Q: The target is a DUF4189 domain-containing protein from Roseateles, and the binder is a small helical minibinder. What surface does it cover, starting from these two chains?
Target sequence: MIGFIRTCGAAAALTLGLLPVGRAQGDPGYDWSVIGTKVTAMEVTYMPDRILFAVEGNAGNCGSGTWLTYAGNQSDNAARQANVKAVYAALIAAKTTGTPIRIYGINSGCKVTFFYLG
Starting binder: GFFDDDEDDKEAIIRAFRRFIDEIASDSSYGASPEVVAQLRRLLRFLERDLRELRRARHRRRRPRSRRRIRRRLRRKLEAAVAIYLVFASP

Predicted complex (target, then binder):
Amino acid sequence: MIGFIRTCGAAAALTLGLLPVGRAQGDPGYDWSVIGTKVTAMEVTYMPDRILFAVEGNAGNCGSGTWLTYAGNQSDNAARQANVKAVYAALIAAKTTGTPIRIYGINSGCKVTFFYLG
Amino acid sequence: GFFDDDEDDKEAIIRAFRRFIDEIASDSSYGASPEVVAQLRRLLRFLERDLRELRRARHRRRRPRSRRRIRRRLRRKLEAAVAIYLVFASP
């Protein structure tokens, strides 16, 4: 019952969790996000099935330097592997240019669910 | 001359990379979202900028050490562009 920030009602602007900010993530589909991080390492062994890469700092419970994984989400395997190749190319470009990236993921298996370049 | 051969090769690689990005952007079978394409175009802009900087440094006869630094930055990005191409060429 209960502890929903919005349902407290008493704090239209200042809710229980002080966190109308948490509102934007009330149904996030991810455990963590890292905004403005940089790719520090990439690993090719499992391509094109999945990408392993590391970023600066922690990603939720995945400590600094931990391999993060991205495998795409398309049901058609050929389409999925094409997307994995495309994302891998974008990560090479971002690492090479020093471009910060925004990533979202889950703690289980340190999986990245999606990337954002803007 | 010798001074120009390296630049002509680099320009050719950059032109090929630009055409490849356009192909990736126009063909959905590559699986590249607009965000992916934008990131590849960002690398392309850095390549074009570094080539212009190298040409200016050679035209103005800048010190060899300065020209070598520019050349190394450009080479690293060219290597990345080739690596990106090979990713799409592999099975």

A: It covers mostly one alanine-rich helical stretch of the target, from Ala82 to Thr97, with Thr99 and Leu117 in loops at the edge. Small side chains leave this surface fairly shallow, and Lys85 and Tyr88 add larger groups at one end. The binder lays two helices on it. Helix 2 brings Val36, Gln39, Leu40, Leu43 and Phe46; helix 3 brings Lys77, Ala80, Ile84, Val87 and Phe88. Just after helix 3, the backbone of Ser90 hydrogen-bonds to Lys85. The structures are computed, and each verdict on binding is likewise a prediction, resting on a score of the modelled interface and not on a measurement.

Q: Take that starting design as the reference. The first candidate is F46Y/V87T, with one substitution on each helix. How does it fare?

A: It is inferior by the score, so the reference stays. Binder Phe46 packs against target Thr97, and Tyr46 still does; Val87 lies against Lys85 and Tyr88, and so does Thr87. Both new side chains carry a hydroxyl, which may suit these greasy contacts less well, but the pair cannot show which substitution costs more.

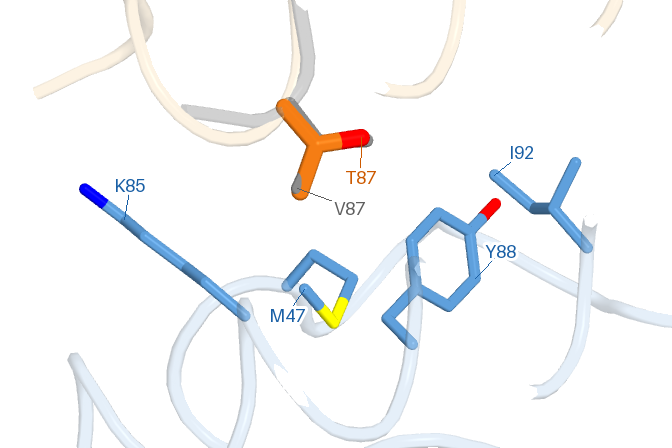
Close-up of V87T, with the old side chain gray, the new one orange and target residues Met47, Lys85, Tyr88 and Ile92 blue. In every panel, a dashed line is a polar contact in that particular model; the text goes by what most predictions agree on, which may be fewer bonds.

Q: The next candidate changes only helix 3, with I84M. Does a longer, more flexible side chain work there?

A: By the score it is far inferior, and the reference is unchanged. Ile84 sits on target Ala89 and Ile92 in the middle of the interface. With Met84 the model no longer settles on a reliable placement, so there are no new contacts to compare. Perhaps the flexible chain fills this spot less well than the compact, branched isoleucine.

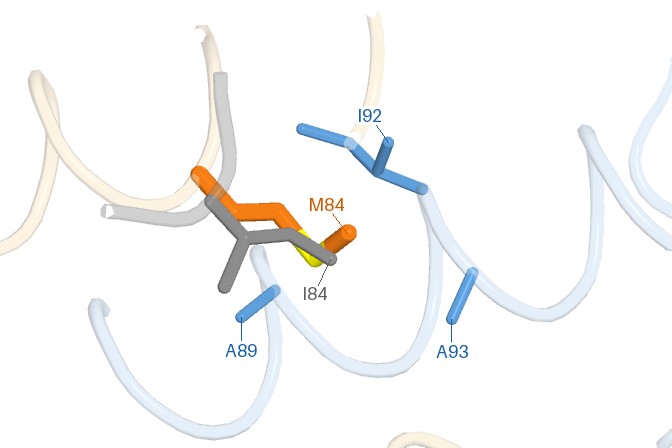
Close-up of I84M, with target residues Ala89, Ile92 and Ala93.

Q: What about L40F/F46L, which moves the aromatic ring from one helix 2 position to the other?

A: Far inferior, and the reference holds. Leu40 rests on target Ala89; Phe40 reaches both Ala89 and Ala90. Leu46 keeps the contact with Thr97, but the neighbouring Gln39 loses its packing on Ala90. That loss may contribute, though it looks small beside so large a drop, and the two substitutions cannot be separated.

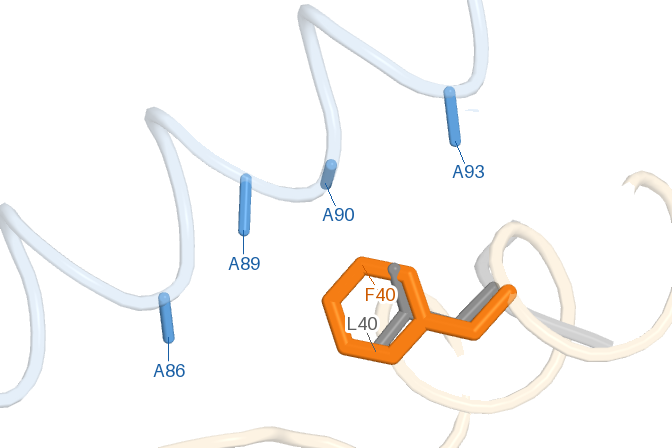
Close-up of L40F, with target residues Ala86, Ala89, Ala90 and Ala93.

Q: Position 40 can also be made smaller. How does L40V compare with the reference?

A: The two are level by the score, and the reference is kept. Val40 only grazes Ala89, Ala90 and Ala93, where Leu40 packs firmly on Ala89. Meanwhile Leu43, one turn along the helix, picks up target Thr96. A plausible reading is that this gain offsets the weaker contact at 40.

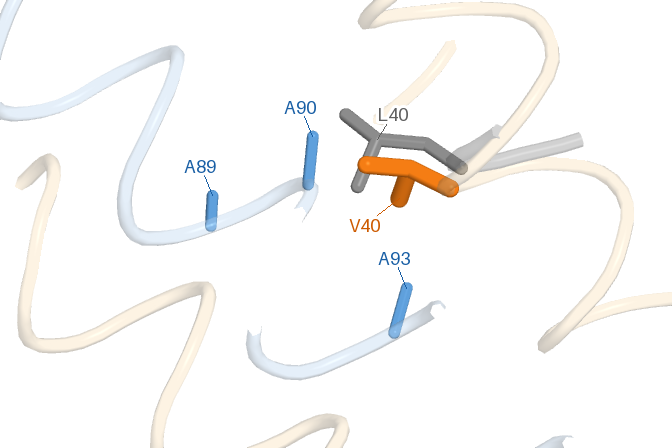
Close-up of L40V, with target residues Ala89, Ala90 and Ala93.

Q: P91H is at the very end of the binder, in the loop after helix 3. Does that residue matter?

A: The candidate is inferior, so the reference remains. Pro91 merely brushes target Pro48 and Lys85, and His91 has no lasting contact at all. The more telling change is next door, where the backbone hydrogen bond from Ser90 to Lys85 disappears. Losing that polar link probably accounts for some of the decline.

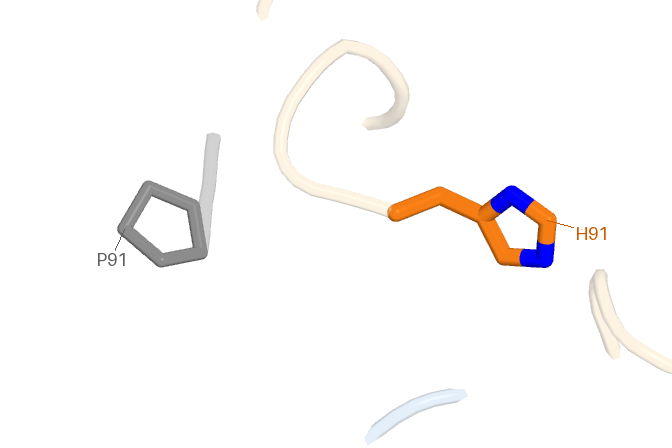
Close-up of P91H, with the old binder laid onto the new pose; no target residue is close enough to be drawn.

Q: Now Q39T/I84M, which shortens a helix 2 side chain and brings methionine back at 84. What is the verdict?

A: This candidate is far inferior, and the reference stays in place. Gln39 packs on target Ala90 and Leu117, and Ile84 on Ala89 and Ile92; with both replaced, the model finds no dependable pose. I84M alone has already given a similarly large loss, so the pair says little about Thr39 itself.

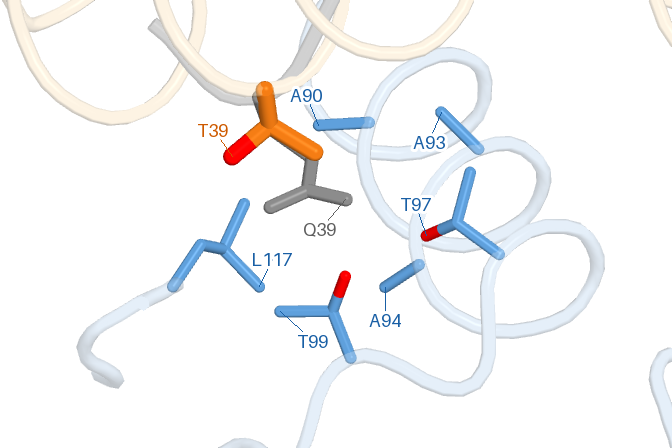
Close-up of Q39T, with target residues Ala90, Ala93, Ala94, Thr97, Thr99 and Leu117.

Q: L40E puts a negative charge at position 40, over the alanines. Is that tolerated?

A: It is, in the sense that the score puts it level with the reference, which is retained. Glu40 still packs on Ala89, and its side chain adds a hydrogen bond to the backbone of target Ala90. Ile84 also gains Ala93. The new polar contact may pay for placing a charge on a largely nonpolar surface.

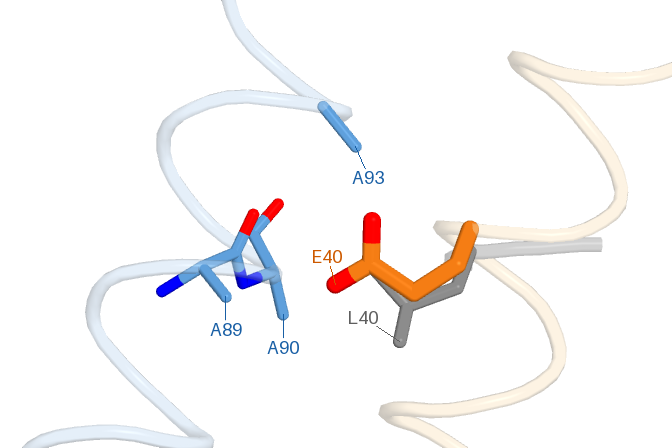
Close-up of L40E, with target residues Ala89, Ala90 and Ala93.

Q: The next candidate, A80Y, swaps a very small helix 3 side chain for a large aromatic one. What happens?

A: The result is far inferior, leaving the reference as it was. Ala80 packs on target Thr96, close to where the helix meets the surface. Tyr80 leaves the model without a trustworthy arrangement. Sheer size is the likely problem, since there may be no room for a ring between helix 3 and the target.

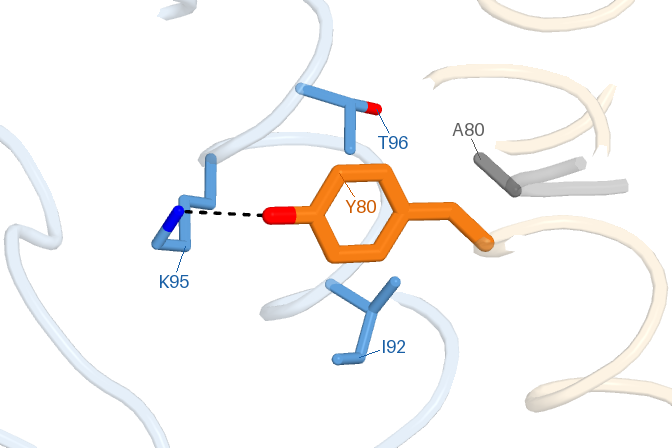
Close-up of A80Y, with target residues Ile92, Lys95 and Thr96.

Q: Y30Q/G31N moves to the loop before helix 2. Do polar side chains help there?

A: The candidate is inferior, and the reference carries on. Tyr30 lightly touches target Ala82 and Ala86, while Gln30 keeps only a light touch on Ala82. Gly31 grazes Ala82, Asn83 and Ala86; Asn31 instead brushes Ala13 and Leu14, because the whole pose shifts. Leu43 gains Thr96 in the move. Less contact from the loop is one possible reason for the decline, but the shift blurs any single cause.

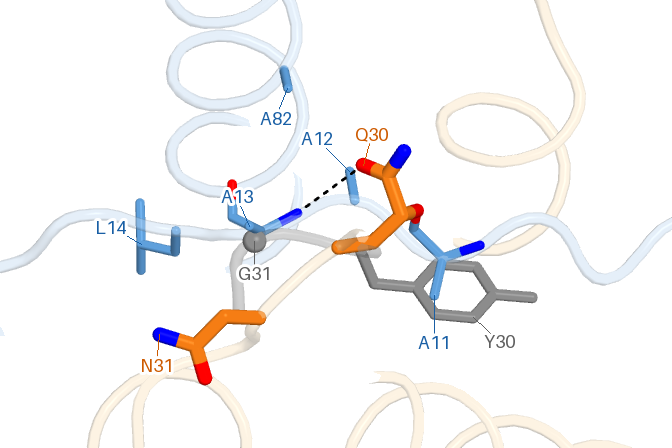
Close-up of Y30Q and G31N, with the old binder laid onto the new pose and target residues Ala11, Ala12, Ala13, Leu14 and Ala82.

Q: At the same loop position, Y30I keeps the side chain nonpolar but removes the ring. Where does it land?

A: Far inferior, with the reference unchanged. Although Tyr30 makes only light contact with Ala82 and Ala86, Ile30 leaves the binder without a convincing placement. So modest a contact does not explain so large a loss. The aromatic ring may matter in a way that the contacts do not show.

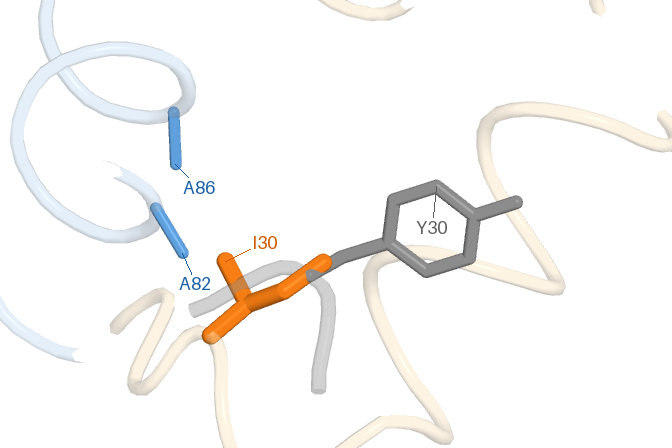
Close-up of Y30I, with target residues Ala82 and Ala86.

Q: V36E/Q39K places two charged side chains on the face of helix 2. How does that score?

A: It is far inferior, and the reference is kept. Val36 packs on target Ala86 and Ala90, and Gln39 on Ala90 and Leu117. With Glu36 and Lys39 the model cannot place the binder with any assurance. Charges set against this nonpolar patch are a reasonable suspect, though the blame cannot be divided between them.

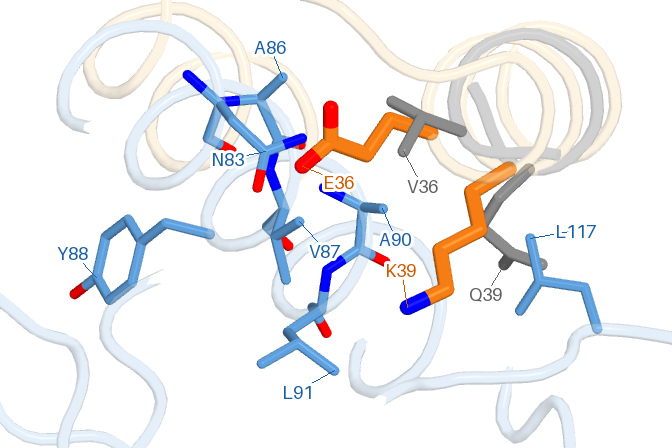
Close-up of V36E and Q39K, the variant laid onto the earlier design's pose, with target residues Asn83, Ala86, Val87, Tyr88, Ala90, Leu91 and Leu117.

Q: Y30M/L43Q changes the loop and the middle of helix 2 together. Does the interface survive?

A: Not in the prediction: the candidate is far inferior, and the reference stands. Leu43 packs on target Ala93 and Thr97, while Tyr30 adds its light touch on Ala82 and Ala86. With both changed, no reliable pose emerges. A polar amide at 43 could well weaken that greasy contact, but Met30 may share the fault.

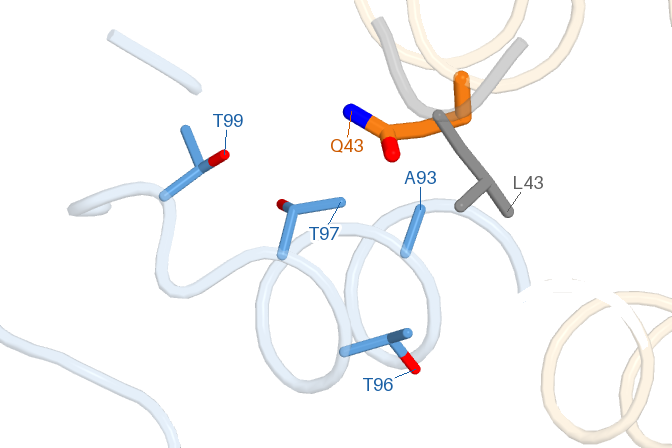
Close-up of L43Q, with target residues Ala93, Thr96, Thr97 and Thr99.

Q: L40Y returns to position 40 with a ring that also carries a hydroxyl. Is it any different from the others tried there?

A: Yes, it is superior by the score, and it becomes the new reference. Tyr40 packs on both Ala89 and Ala90, where Leu40 has only Ala89, and its side chain hydrogen-bonds to the backbone of target Ala86. The likely advantage is that tyrosine combines broad nonpolar contact with a polar link, without bringing a charge.

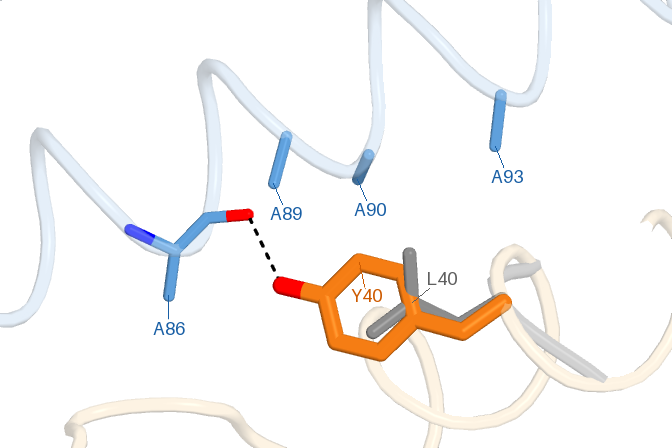
Close-up of L40Y, with target residues Ala86, Ala89, Ala90 and Ala93.

Q: With Tyr40 now in the reference, F88L trims an aromatic side chain near the end of helix 3. What is the effect?

A: It is inferior, so the Tyr40 design remains the reference. Phe88 packs on target Ala86 and Ala89; Leu88 keeps Ala89 but trades Ala86 for Lys85. Ile84 gains Ala93, and the backbone of Pro91 gains a hydrogen bond to Lys85. Those gains evidently do not make up the difference, and the smaller nonpolar surface of leucine may be why.

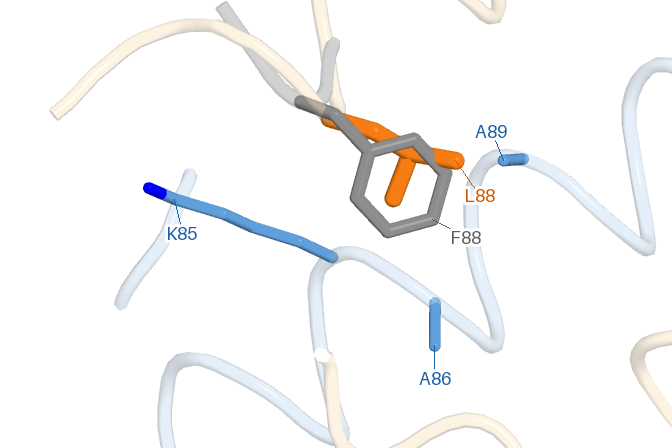
Close-up of F88L, with target residues Lys85, Ala86 and Ala89.

Q: Suppose the same change is paired with one on helix 2, as F46H/F88L. Does the partner matter?

A: This time the candidate is level with the reference, which is still kept. His46 packs on Thr97 as Phe46 does, and Leu88 again sits on Lys85 and Ala89. Around them, Arg42 gains Thr97, Leu43 gains Thr96 and Ile84 gains Ala93. The extra packing may compensate for Leu88, but His46 has not been tried alone.

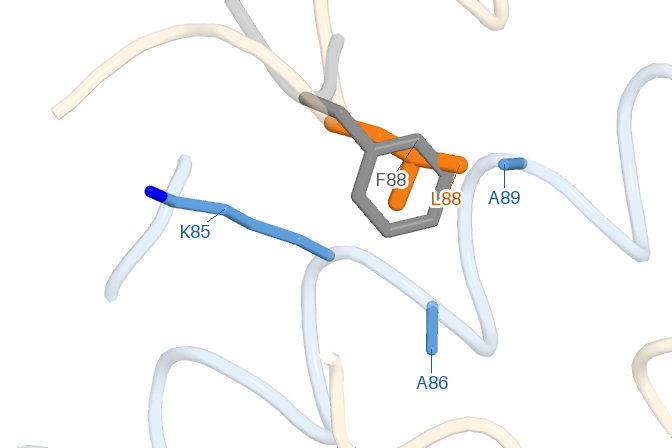
Close-up of F88L from the F46H/F88L candidate, with target residues Lys85, Ala86 and Ala89.

Q: V87M offers a longer nonpolar side chain next to Lys85 and Tyr88. Does the added reach count for anything?

A: Not by the score, which makes it far inferior; the reference is unchanged. Val87 packs on Lys85 and Tyr88, and Met87 keeps both while adding target Met47. On contacts alone it should do at least as well, so they do not explain the result.

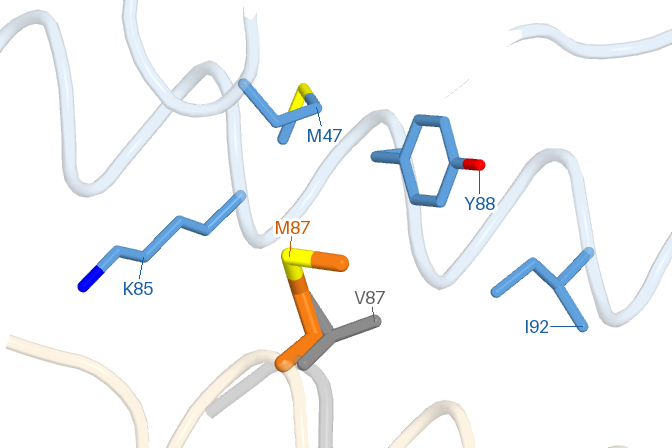
Close-up of V87M, with target residues Met47, Lys85, Tyr88 and Ile92.

Q: F46Y appeared earlier with a partner. What does it do by itself on the Tyr40 reference?

A: Alone it is still inferior, and the reference stays. Tyr46 packs on Thr97 just as Phe46 does, so the listed contacts show no difference. The added hydroxyl may be a poor fit for this spot, but that is only a guess.

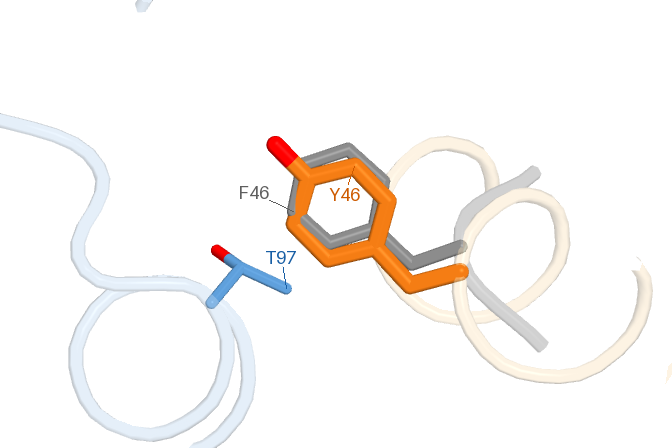
Close-up of F46Y, with target residue Thr97.

Q: E7P/Q39M combines a change on helix 1 with a nonpolar side chain at 39. How does it compare?

A: It is superior, and it replaces the reference. Gln39 packs on Ala90 and Leu117 and its side chain hydrogen-bonds to the Leu117 backbone. Met39 gives up that bond but packs on Ala90, Ala93, Ala94, Thr99 and Leu117. Wider nonpolar contact is the probable benefit. Residue 7 has no steady contact with the target before or after, so any contribution from Pro7 remains unseen.

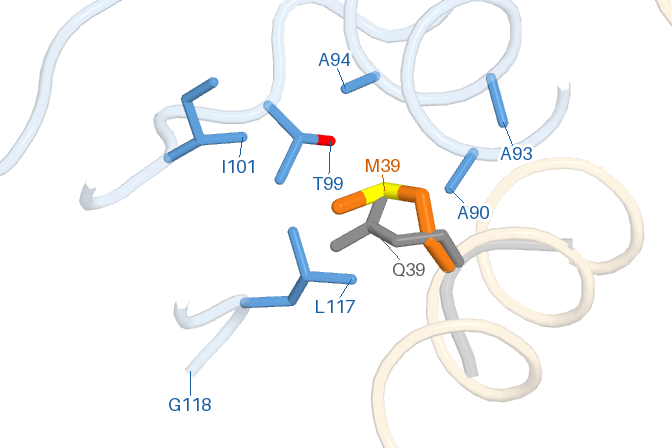
Close-up of Q39M, with target residues Ala90, Ala93, Ala94, Thr99, Ile101, Leu117 and Gly118.

Q: On this newer reference, F88L/A89K tries leucine at 88 again, now beside a lysine. What comes of it?

A: The candidate is level with the reference, which is not replaced. Leu88 covers Ala86 and Ala89, as Phe88 does, and adds Lys85. Neither Ala89 nor Lys89 of the binder holds a steady contact, while the Pro91 backbone gains a hydrogen bond to target Lys85. Here Leu88 keeps its grip on Ala86, which may help it hold even.

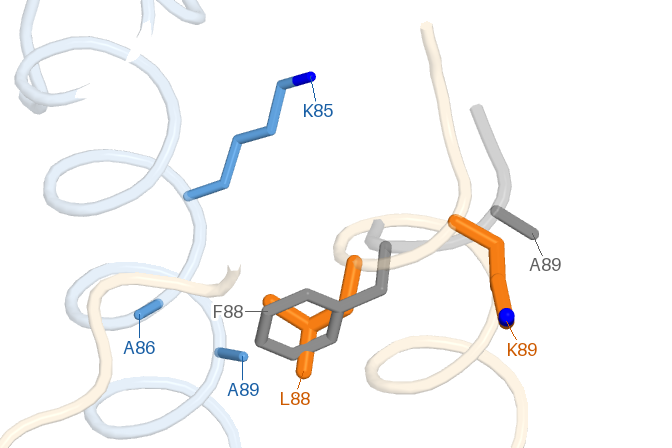
Close-up of F88L and A89K, with the old binder laid onto the new pose and target residues Lys85, Ala86 and Ala89.

Q: Which design is the overall best, and how far has it come?

A: It is the reference carrying L40Y and E7P/Q39M, and the score places it far superior to the starting design. Its modelled interface is confident, with Tyr40 and Met39 joining the original contacts of Val36, Leu43, Ile84 and Phe88. Arg42 also hydrogen-bonds to target Thr99, and the Gly31 backbone to Asn83.
Final binder: GFFDDDPDDKEAIIRAFRRFIDEIASDSSYGASPEVVAMYRRLLRFLERDLRELRRARHRRRRPRSRRRIRRRLRRKLEAAVAIYLVFASP

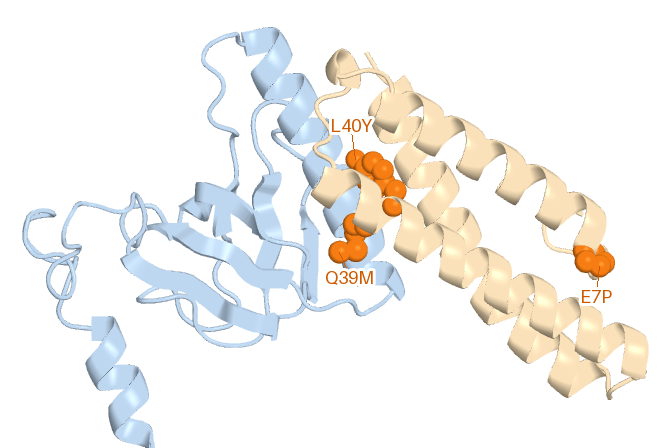
The whole final complex, target pale blue and binder pale orange, with the side chains that differ from the start as orange spheres.

Q: What, then, does this target want from a binder?

A: The predictions favor two helices laid closely on the alanine-rich surface, with nonpolar side chains at most central positions. At 40, tyrosine is the best choice tried: it packs on Ala89 and Ala90 and bonds to the Ala86 backbone, while valine and glutamate merely match leucine. At 39, a long nonpolar side chain such as methionine looks favorable, though it is tested only alongside Pro7.

On helix 3, the score supports keeping isoleucine at 84, valine at 87 and a small alanine at 80; methionine at 84 or 87, or tyrosine at 80, brings a large predicted loss. Phenylalanine is the safer choice at 88, since leucine alone is inferior and only draws level with a partner. Phenylalanine also beats tyrosine at 46, while histidine there is known only from a level pair.

Tyrosine at 30 seems worth keeping despite its light contact, and so does proline at 91, whose replacement coincides with loss of the Ser90 link to Lys85. The charged pair at 36 and 39 is best avoided, as is the pair that puts glutamine at 43, although neither result isolates one residue. More contact is not a sufficient guide either: Met87 touches more of the target and still scores far lower.